# Editing a nanobody against carboxymuconolactone decarboxylase

The target is a bacterial carboxymuconolactone decarboxylase: MSDKPSGAQLLYGDIAPRLAGFSDNVLYKEVWGNDTLSPRDRSLITCAALVVLGRTEQMPVHFPKAMENGVSQEEMAEMITHLAFYAGWPTSVSAIQRLKEVVQE

The starting nanobody, numbered sequentially rather than by an antibody scheme: QWQLVESGGGLVQAGGSLRLSCTASGFKPRFYAVGWYRQTAGNEREWVAFISKDGLTRYADSVKGRFTISRDNAKNTVYLQMNSLKPEDTAVYYCATYIDGYPEPVSWGQGTPVTVSS

In silico complex, binder last:
Amino acid sequence: MSDKPSGAQLLYGDIAPRLAGFSDNVLYKEVWGNDTLSPRDRSLITCAALVVLGRTEQMPVHFPKAMENGVSQEEMAEMITHLAFYAGWPTSVSAIQRLKEVVQE
Amino acid sequence: QWQLVESGGGLVQAGGSLRLSCTASGFKPRFYAVGWYRQTAGNEREWVAFISKDGLTRYADSVKGRFTISRDNAKNTVYLQMNSLKPEDTAVYYCATYIDGYPEPVSWGQGTPVTVSS
Repeated sequence: MSDKPSGAQLLYGDIAPRLAGFSDNVLYKEVWGNDTLSPRDRSLITCAALVVLGRTEQMPVHFPKAMENGVSQEEMAEMITHLAFYAGWPTSVSAIQRLKEVVQE
Repeated sequence: QWQLVESGGGLVQAGGSLRLSCTASGFKPRFYAVGWYRQTAGNEREWVAFISKDGLTRYADSVKGRFTISRDNAKNTVYLQMNSLKPEDTAVYYCATYIDGYPEPVSWGQGTPVTVSS
């Protein structure tokens, strides 16, 4: 393992090295590095997709990243509220609970 | 909002042991991965050990068999048990959080110095 392995390499790179490589070099470097969409817009879109798909384990990664990229806590809560009407109430409640965990304590 | 505090560093003779602690506030360690890093003067930080939210552990080759990382989620604490210490282990030790495969740590502690004398 390298002296500075990525989080993806540490988590699953021994089993899925190509997936870890794509995560590091394509997803986070190329896709997130492209400025056609602002980092804010990319974060909001990514968070909305995670909410709709019920990906509660990935929300602690992307909710703080969205706020670092300029999406306010109020805007995050509103995005989740909006999505209750399109993706279902329990989906949005699960996402709100993850948001509370990120912003509180 | 995410705060990590390292403790347990100090001076120890070669061959001895220390246990470092990393206590987290503002999030719960059972949802996040934690890594330990160390840094000597004039050098970049070097990764030492990693524990995932689910308990998967990884170690740098230089510390395998001597260091053990563990977590106590009830105390929001991750430990690094360092046995058979060598002078080469002398460094400032930092804990850091990863979230779910994100390539770089998202938060760092302030560091705890460890000196291993011969």

All structures and binding outcomes here are computer predictions, not measurements.

Round 1. After Tyr32→Arg, Leu56→Arg, Ile99→Val and Gly101→Asn, the binder is predicted to bind far more loosely than the starting design, which remains the baseline. Originally, Tyr32, Leu56 and Ile99, one from each CDR loop, rest against target Pro60, Leu11 and Val61, respectively. The variant cannot be placed reliably on the target. Putting two charged arginines against nonpolar partners is a plausible cause, though no edit is tested alone.

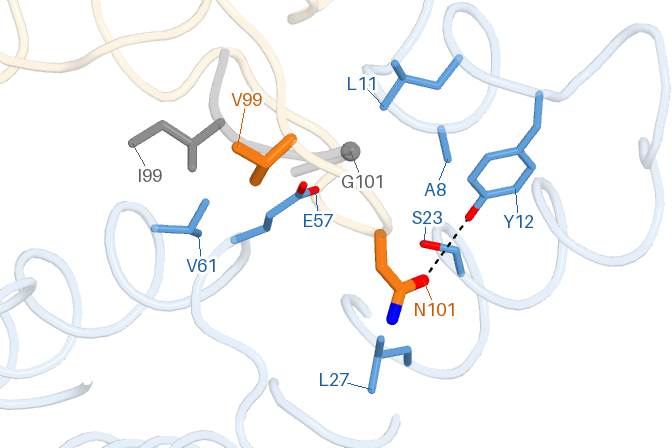
Binder edits Gly101→Asn and Ile99→Val, with old side chains gray, new ones orange, and target residues, including Ala8, Leu11 and Val61, blue. Here and below, any dashes link polar atoms that lie close in one sampled model; the text follows the consensus of the predictions, so the two can differ.

Round 2. In the variant with Phe50→Tyr, Arg58→Tyr, Ile99→Tyr and Asp100→Lys, the predicted interaction is greatly weakened, and the edits are dropped. In the baseline, Arg58 forms a salt bridge with target Asp14 and hydrogen-bonds to the backbone of target Leu10, while Phe50 covers target Leu10 and Leu11. Tyrosine cannot replace arginine's charge, which may contribute, but there is no trustworthy structure of the new complex to check.

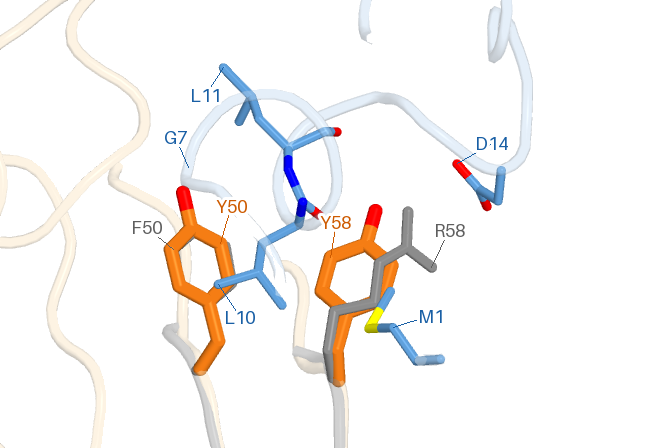
Arg58→Tyr and Phe50→Tyr, overlaid on the baseline pose, with target Leu10, Leu11 and Asp14.

Round 3. Relative to the baseline, Ser52→Tyr, Ile99→Glu, Gly101→Ile and Pro103→Leu make a much poorer predicted binder and are discarded. Binder Pro103 normally leans on target Tyr28 and shares a backbone hydrogen bond with target Gly7. No dependable binding arrangement emerges. Losing proline's constraint on CDR3, or bringing a charge toward target Val61, could be responsible.

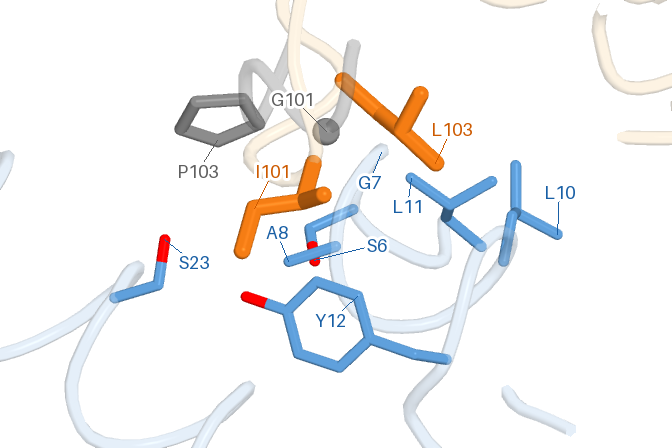
Pro103→Leu and Gly101→Ile, overlaid on the baseline pose, with target Gly7, Ala8 and Leu11.

Round 4. Given Ile99→Val and Asp100→Pro, the variant is expected to fall far short of the baseline, which stays. Its position on the target is uncertain. Valine only trims the side chain facing target Val61, whereas proline removes the group that hydrogen-bonds to target Gln58 and restricts the loop's backbone. Proline is the likelier culprit on chemical grounds.

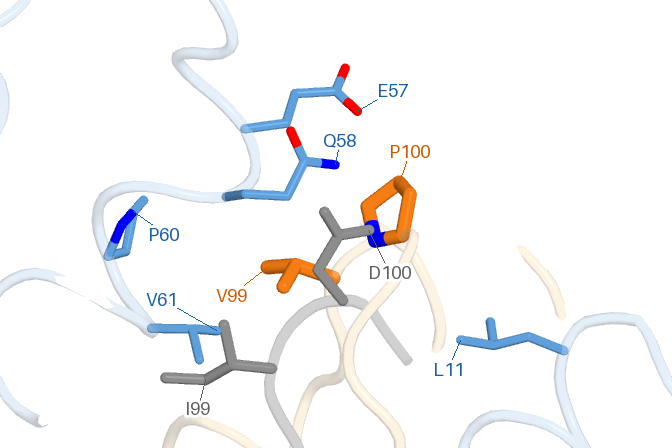
Asp100→Pro and Ile99→Val, with target Gln58, Pro60 and Val61.

Round 5. Under Ile99→Ala and Tyr102→Phe, the modelled interface becomes neither appreciably stronger nor weaker, so the baseline holds. Binder Ala99 only grazes target Val61. Phe102 keeps tyrosine's contacts with target Tyr28 and Lys65, adding target His62 and a backbone hydrogen bond to target Gly7. Binder Lys53 also gains a hydrogen bond to the backbone of target Glu57. Extra contacts need not add up to a better prediction.

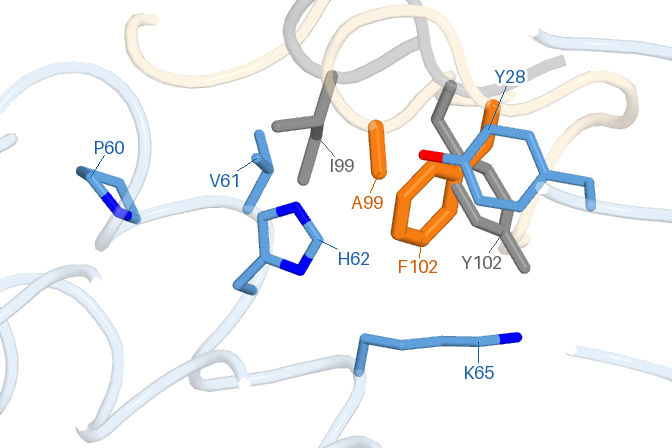
Tyr102→Phe and Ile99→Ala, with target Tyr28, Val61, His62 and Lys65.

Round 6. After Leu56→Phe and Gly101→Tyr, the binder is predicted to bind about as before, and neither edit is kept. Phe56 loses leucine's contact with target Leu11. Tyr101, replacing a glycine that hardly meets the target, lies against target Ala8, Tyr28 and Gln58 and makes a backbone hydrogen bond with that alanine. The gain in CDR3 may offset the loss in CDR2.

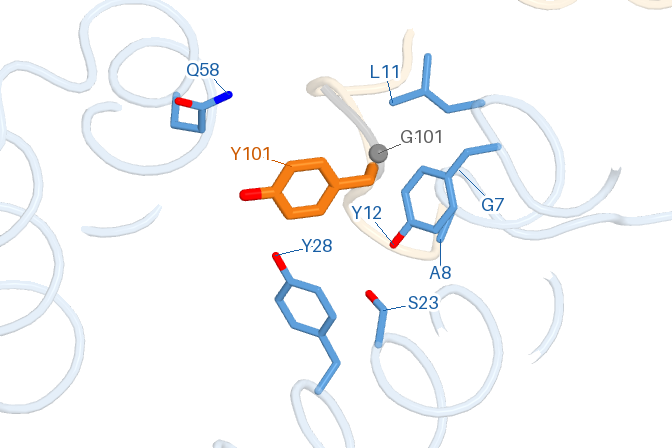
Gly101→Tyr, with target Ala8, Tyr28 and Gln58.

Round 7. In the variant with Asp100→Arg and Pro103→Val, the computed interaction is much weaker, leaving the baseline in place. A long, positive side chain replaces the short, negative partner of target Gln58, and the proline ring against target Tyr28 disappears. Either change might upset CDR3, but without a credible bound structure, contacts cannot tell them apart.

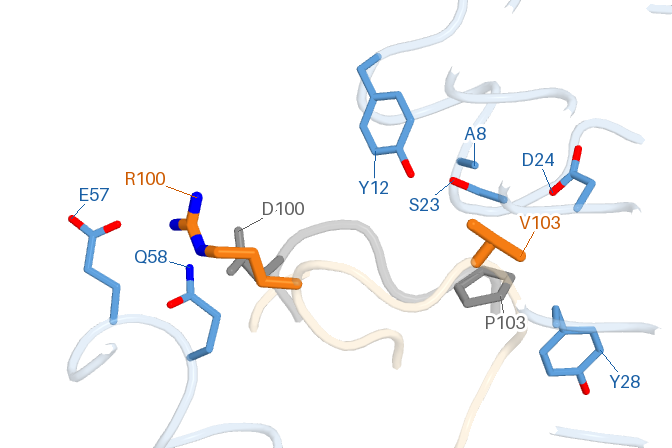
Pro103→Val and Asp100→Arg, with target Tyr28, Glu57 and Gln58.

Round 8. Relative to the baseline, Tyr102→Phe alone makes a roughly equivalent predicted binder and is not adopted. As in round 5, phenylalanine retains target Tyr28 and Lys65, reaches target His62 and bonds through its backbone to target Gly7. The tyrosine hydroxyl appears dispensable here.

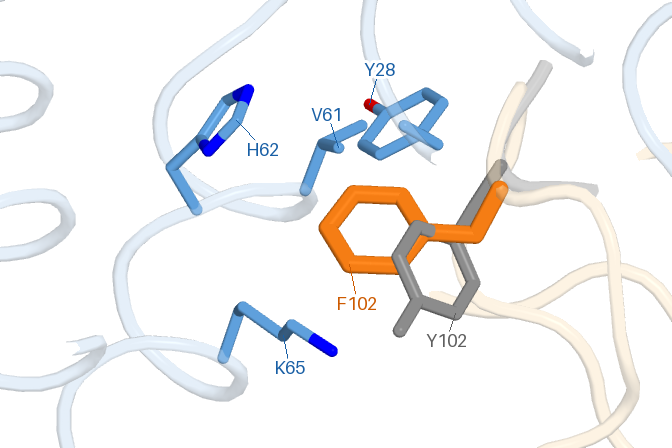
Tyr102→Phe, with target Tyr28, Val61, His62 and Lys65.

Round 9. Given Ile99→Leu and Tyr102→Val, the variant is expected to roughly equal the baseline, which is retained. Leu99 keeps target Val61 and extends to target Pro64, and binder Asp100 now touches target Leu11. The short Val102 loses target Lys65 and only brushes target Tyr28. An aromatic ring at binder position 102 thus seems optional, although the added contacts may mask a cost.

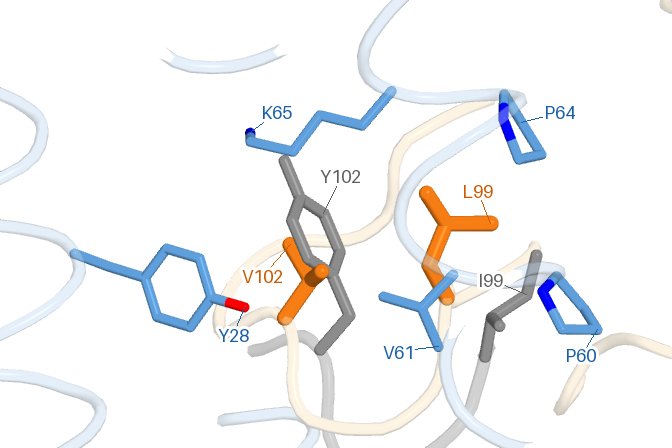
Tyr102→Val and Ile99→Leu, with target Tyr28, Val61, Pro64 and Lys65.

Round 10. Under Ile99→Ala alone, the predicted interface stays about as strong, and the baseline is unchanged. Alanine still sits against target Val61, suggesting that isoleucine's extra carbons contribute little.

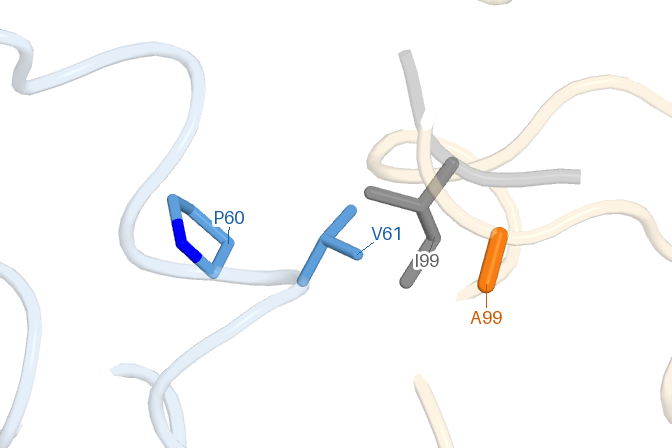
Ile99→Ala, with target Pro60 and Val61.

Round 11. After Tyr32→Met, Leu56→Gly, Asp100→Glu and Pro103→Ile, the binder is predicted to bind far more loosely, and the set is dropped. The original residues meet target Pro60, Leu11, Gln58 and Tyr28, respectively, so contacts in all three CDRs are at stake. The variant has no convincing placement. It shares edited positions 100 and 103 with round 7, which casts suspicion on them without isolating either.

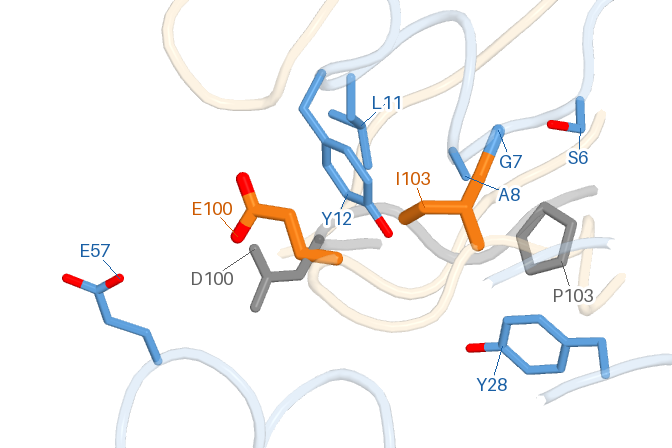
Pro103→Ile and Asp100→Glu, with target Gly7, Leu11 and Tyr28.

Round 12. In the variant with Tyr98→Phe, Ile99→Ala, Asp100→Gly and Tyr102→Phe, the predicted interaction is strengthened, and all four edits enter the baseline. Phe98 still covers target Gly7 and Leu10, and Ala99 keeps target Val61. Phe102 contacts target Tyr28, Val61, His62 and Lys65, with a backbone hydrogen bond to target Gly7. Gly100 gives up the bond to target Gln58. Elsewhere, the backbone of binder Gly26 bonds to target Glu105, while binder Leu56 eases off target Leu11. Since the edits at 99 and 102 are neutral alone and together, glycine may help by letting the loop settle, but Phe98 or the combination could also be responsible.

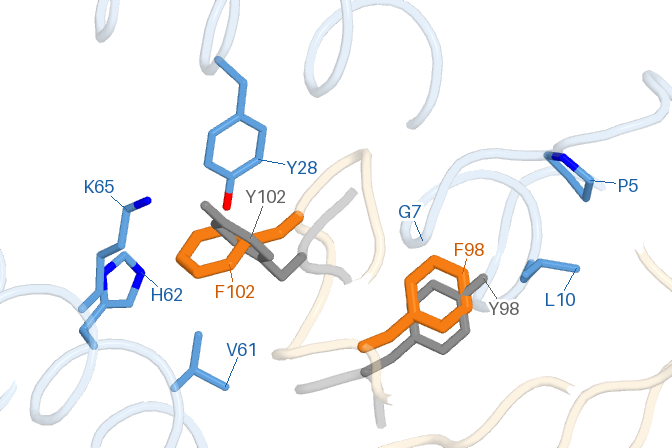
Tyr102→Phe and Tyr98→Phe, with target Gly7, Leu10, Tyr28 and Lys65.

Round 13. Relative to the new baseline, Gly100→Val makes a far poorer predicted binder, so glycine stays. Gly100 only skims target Gly7, Leu11 and Val61, yet this single edit leaves no reliable complex. Branched valine may crowd the site or resist a backbone shape that glycine adopts easily. A position with little direct contact can still matter greatly.

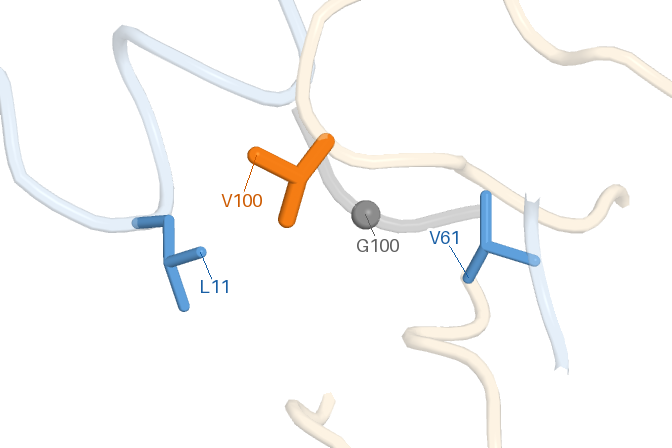
Gly100→Val, with target Leu11 and Val61.

Round 14. Given Leu56→Ile, Phe98→Ile, Gly101→Val and Pro103→Leu, the variant is expected to fall far below the baseline and is set aside. Ile56 makes no consistent contact, and Ile98 scarcely reaches target Gly7 and Leu10. Val101 gains target Ala8, Tyr12 and Tyr28. Leu103 touches target Asp24, Tyr28 and Lys29 but lacks proline's backbone bond to target Gly7. The new packing apparently cannot make up for what is lost, perhaps the aromatic ring at 98 or the loop's shape.

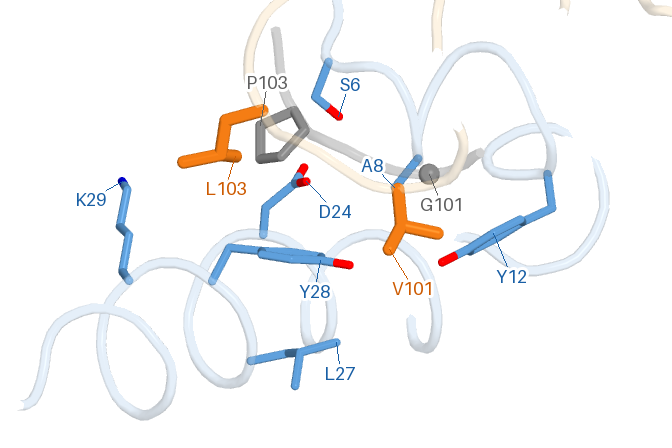
Gly101→Val and Pro103→Leu, with target Ala8, Tyr12, Asp24 and Tyr28.

Round 15. Under Phe102→Met, the modelled interface becomes stronger, and the edit joins the baseline. Methionine preserves the backbone bond to target Gly7 and the packing against target Tyr28 and Lys65, though contact with target Val61 and His62 recedes. Next door, binder Gly101 gains a backbone hydrogen bond with target Ala8. The credit belongs to this one edit, possibly because a flexible nonpolar chain lets the two backbones align better than a rigid ring does.

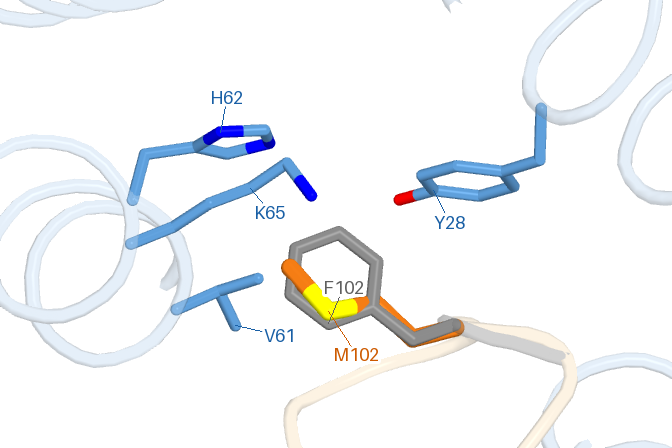
Phe102→Met, with target Tyr28, Val61, His62 and Lys65.

Round 16. After Lys28→Pro, Lys53→Ser, Phe98→Tyr and Met102→Tyr, the binder is predicted to bind much more loosely, and nothing carries forward. Tyr98 keeps the existing contacts, and Tyr102 hydrogen-bonds to target Lys65, but Ser53 loses the salt bridge to target Glu57. Binder Trp2, Arg30 and Phe31 also lose their respective contacts with target Pro64, Glu101 and Arg98, while binder Phe27 picks up target Pro60 and Glu101. This pattern suggests that Pro28 reshapes CDR1, compounding the lost charge pair and the reversal of round 15.

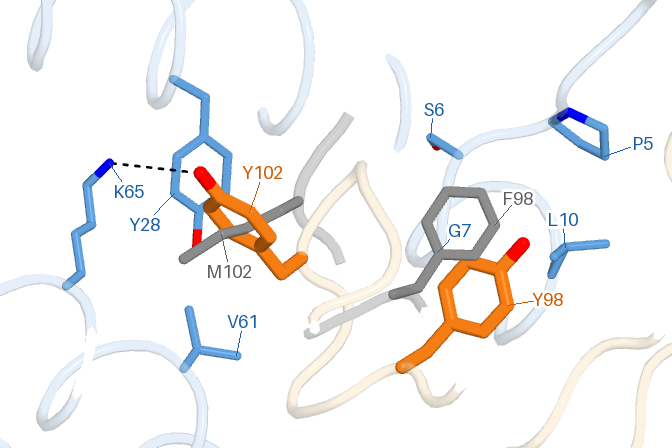
Met102→Tyr and Phe98→Tyr, with target Gly7, Leu10, Tyr28 and Lys65.

Round 17. In the variant with Ala33→Gly and Phe98→Tyr, the computed interaction is strengthened, making this the baseline. Tyr98 stays against target Gly7 and Leu10 and adds a hydrogen bond to the backbone of target Pro5, while binder Pro103 loses its bond to target Gly7. Binder position 33 has no lasting target contact before or after. The hydroxyl is a tempting explanation, but Tyr98 lacks this bond in the starting design and round 16, so Gly33 may help indirectly.

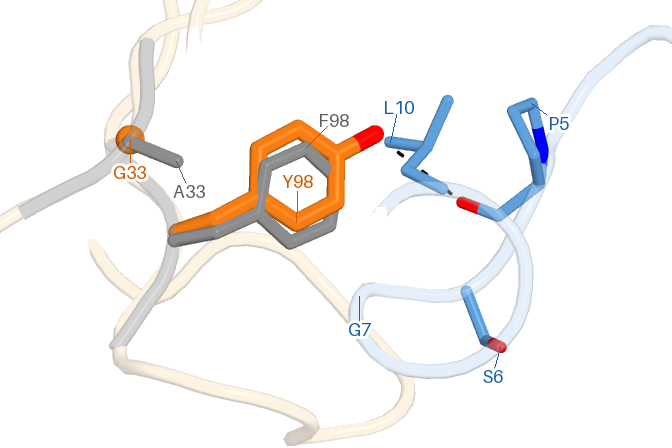
Phe98→Tyr and Ala33→Gly, with target Pro5, Gly7 and Leu10.

Round 18. Relative to the baseline, Tyr98→Leu and Gly100→Ala make a much poorer predicted binder and are rejected. Leu98 loses the bond to target Pro5 and most contact with target Gly7 and Leu10. Ala100 meets target Ala8 and Tyr12, but binder Gly101 loses its backbone bond to target Ala8. Framework residues Glu44 and Trp47 also stop packing against target Lys4 and Met1. Either edit could be disturbing the fit along the target's N-terminal stretch.

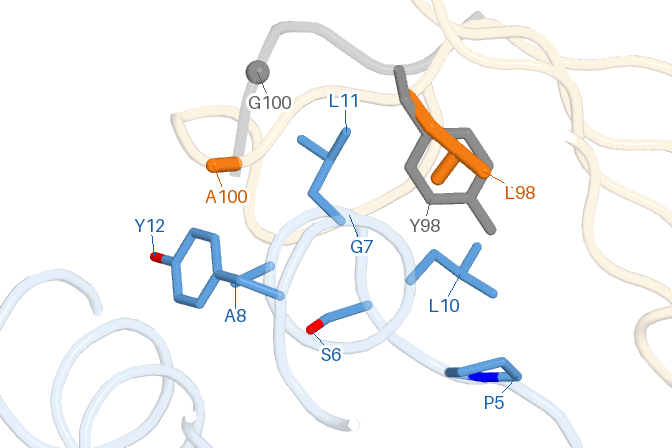
Tyr98→Leu and Gly100→Ala, with target Pro5, Gly7, Ala8 and Leu10.

Round 19. Given Phe50→Tyr and Gly100→Asp, the variant is expected to fall short of the baseline, which stands. Tyr50 keeps target Leu10 but loses target Leu11, and Asp100 hydrogen-bonds to target His62. Some contacts appear, including binder Tyr32 with target Val61. However, binder Arg30 and Phe31 lose target Glu101 and Arg98, and Tyr32 loses its hydrogen bond to target Pro60. The losses in CDR1 and at the leucine pair may outweigh the gains.

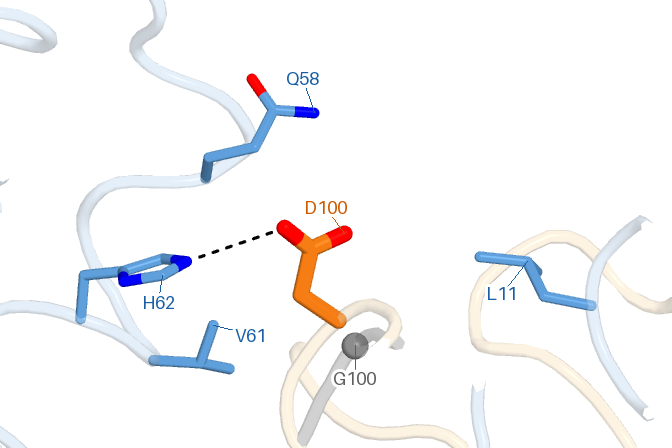
Gly100→Asp, with target Leu11, Gln58, Val61 and His62.

The best design in the series is that of round 17, which has a confidently modelled interface and is predicted to bind far better than the start. It differs by Ala33→Gly, Ile99→Ala, Asp100→Gly and Tyr102→Met: QWQLVESGGGLVQAGGSLRLSCTASGFKPRFYGVGWYRQTAGNEREWVAFISKDGLTRYADSVKGRFTISRDNAKNTVYLQMNSLKPEDTAVYYCATYAGGMPEPVSWGQGTPVTVSS

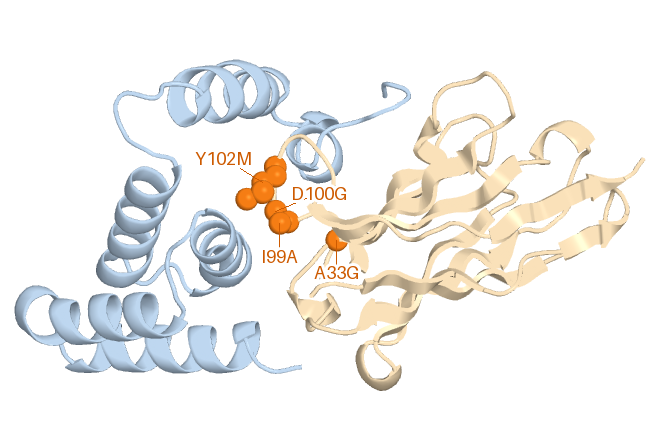
The whole final complex, with the target pale blue, the binder pale orange and the side chains that differ from the start as orange spheres.

For this target, the predictions favor a CDR3 that combines nonpolar packing with hydrogen bonds to the backbone of target Pro5, Gly7 and Ala8. That means an aromatic residue at binder position 98, glycine at 100, and methionine at 102 against target Tyr28, Val61 and Lys65. Alanine suffices at 99, and Tyr98 does best in the company of Gly33. Gly101 supplies a backbone bond, though tyrosine is tolerated there in one variant, and Pro103 rests on target Tyr28.

Around that loop, the favored design holds target Leu10 and Leu11 with nonpolar Trp47, Phe50 and Leu56, and target Pro60 with aromatic Phe31 and Tyr32. Binder Arg30, Glu44, Lys53 and Arg58 pair with the opposite charges of target Glu101, Lys4, Glu57 and Asp14. These roles are read from the modelled structure, as none is tested by a single edit.

The predictions argue most directly against valine at binder position 100. With less certainty, because the edits come in groups, they also disfavor other replacements of Gly100, aliphatic residues at 98, replacing Pro103, proline at binder position 28, and removing the charges of Lys53 or Arg58.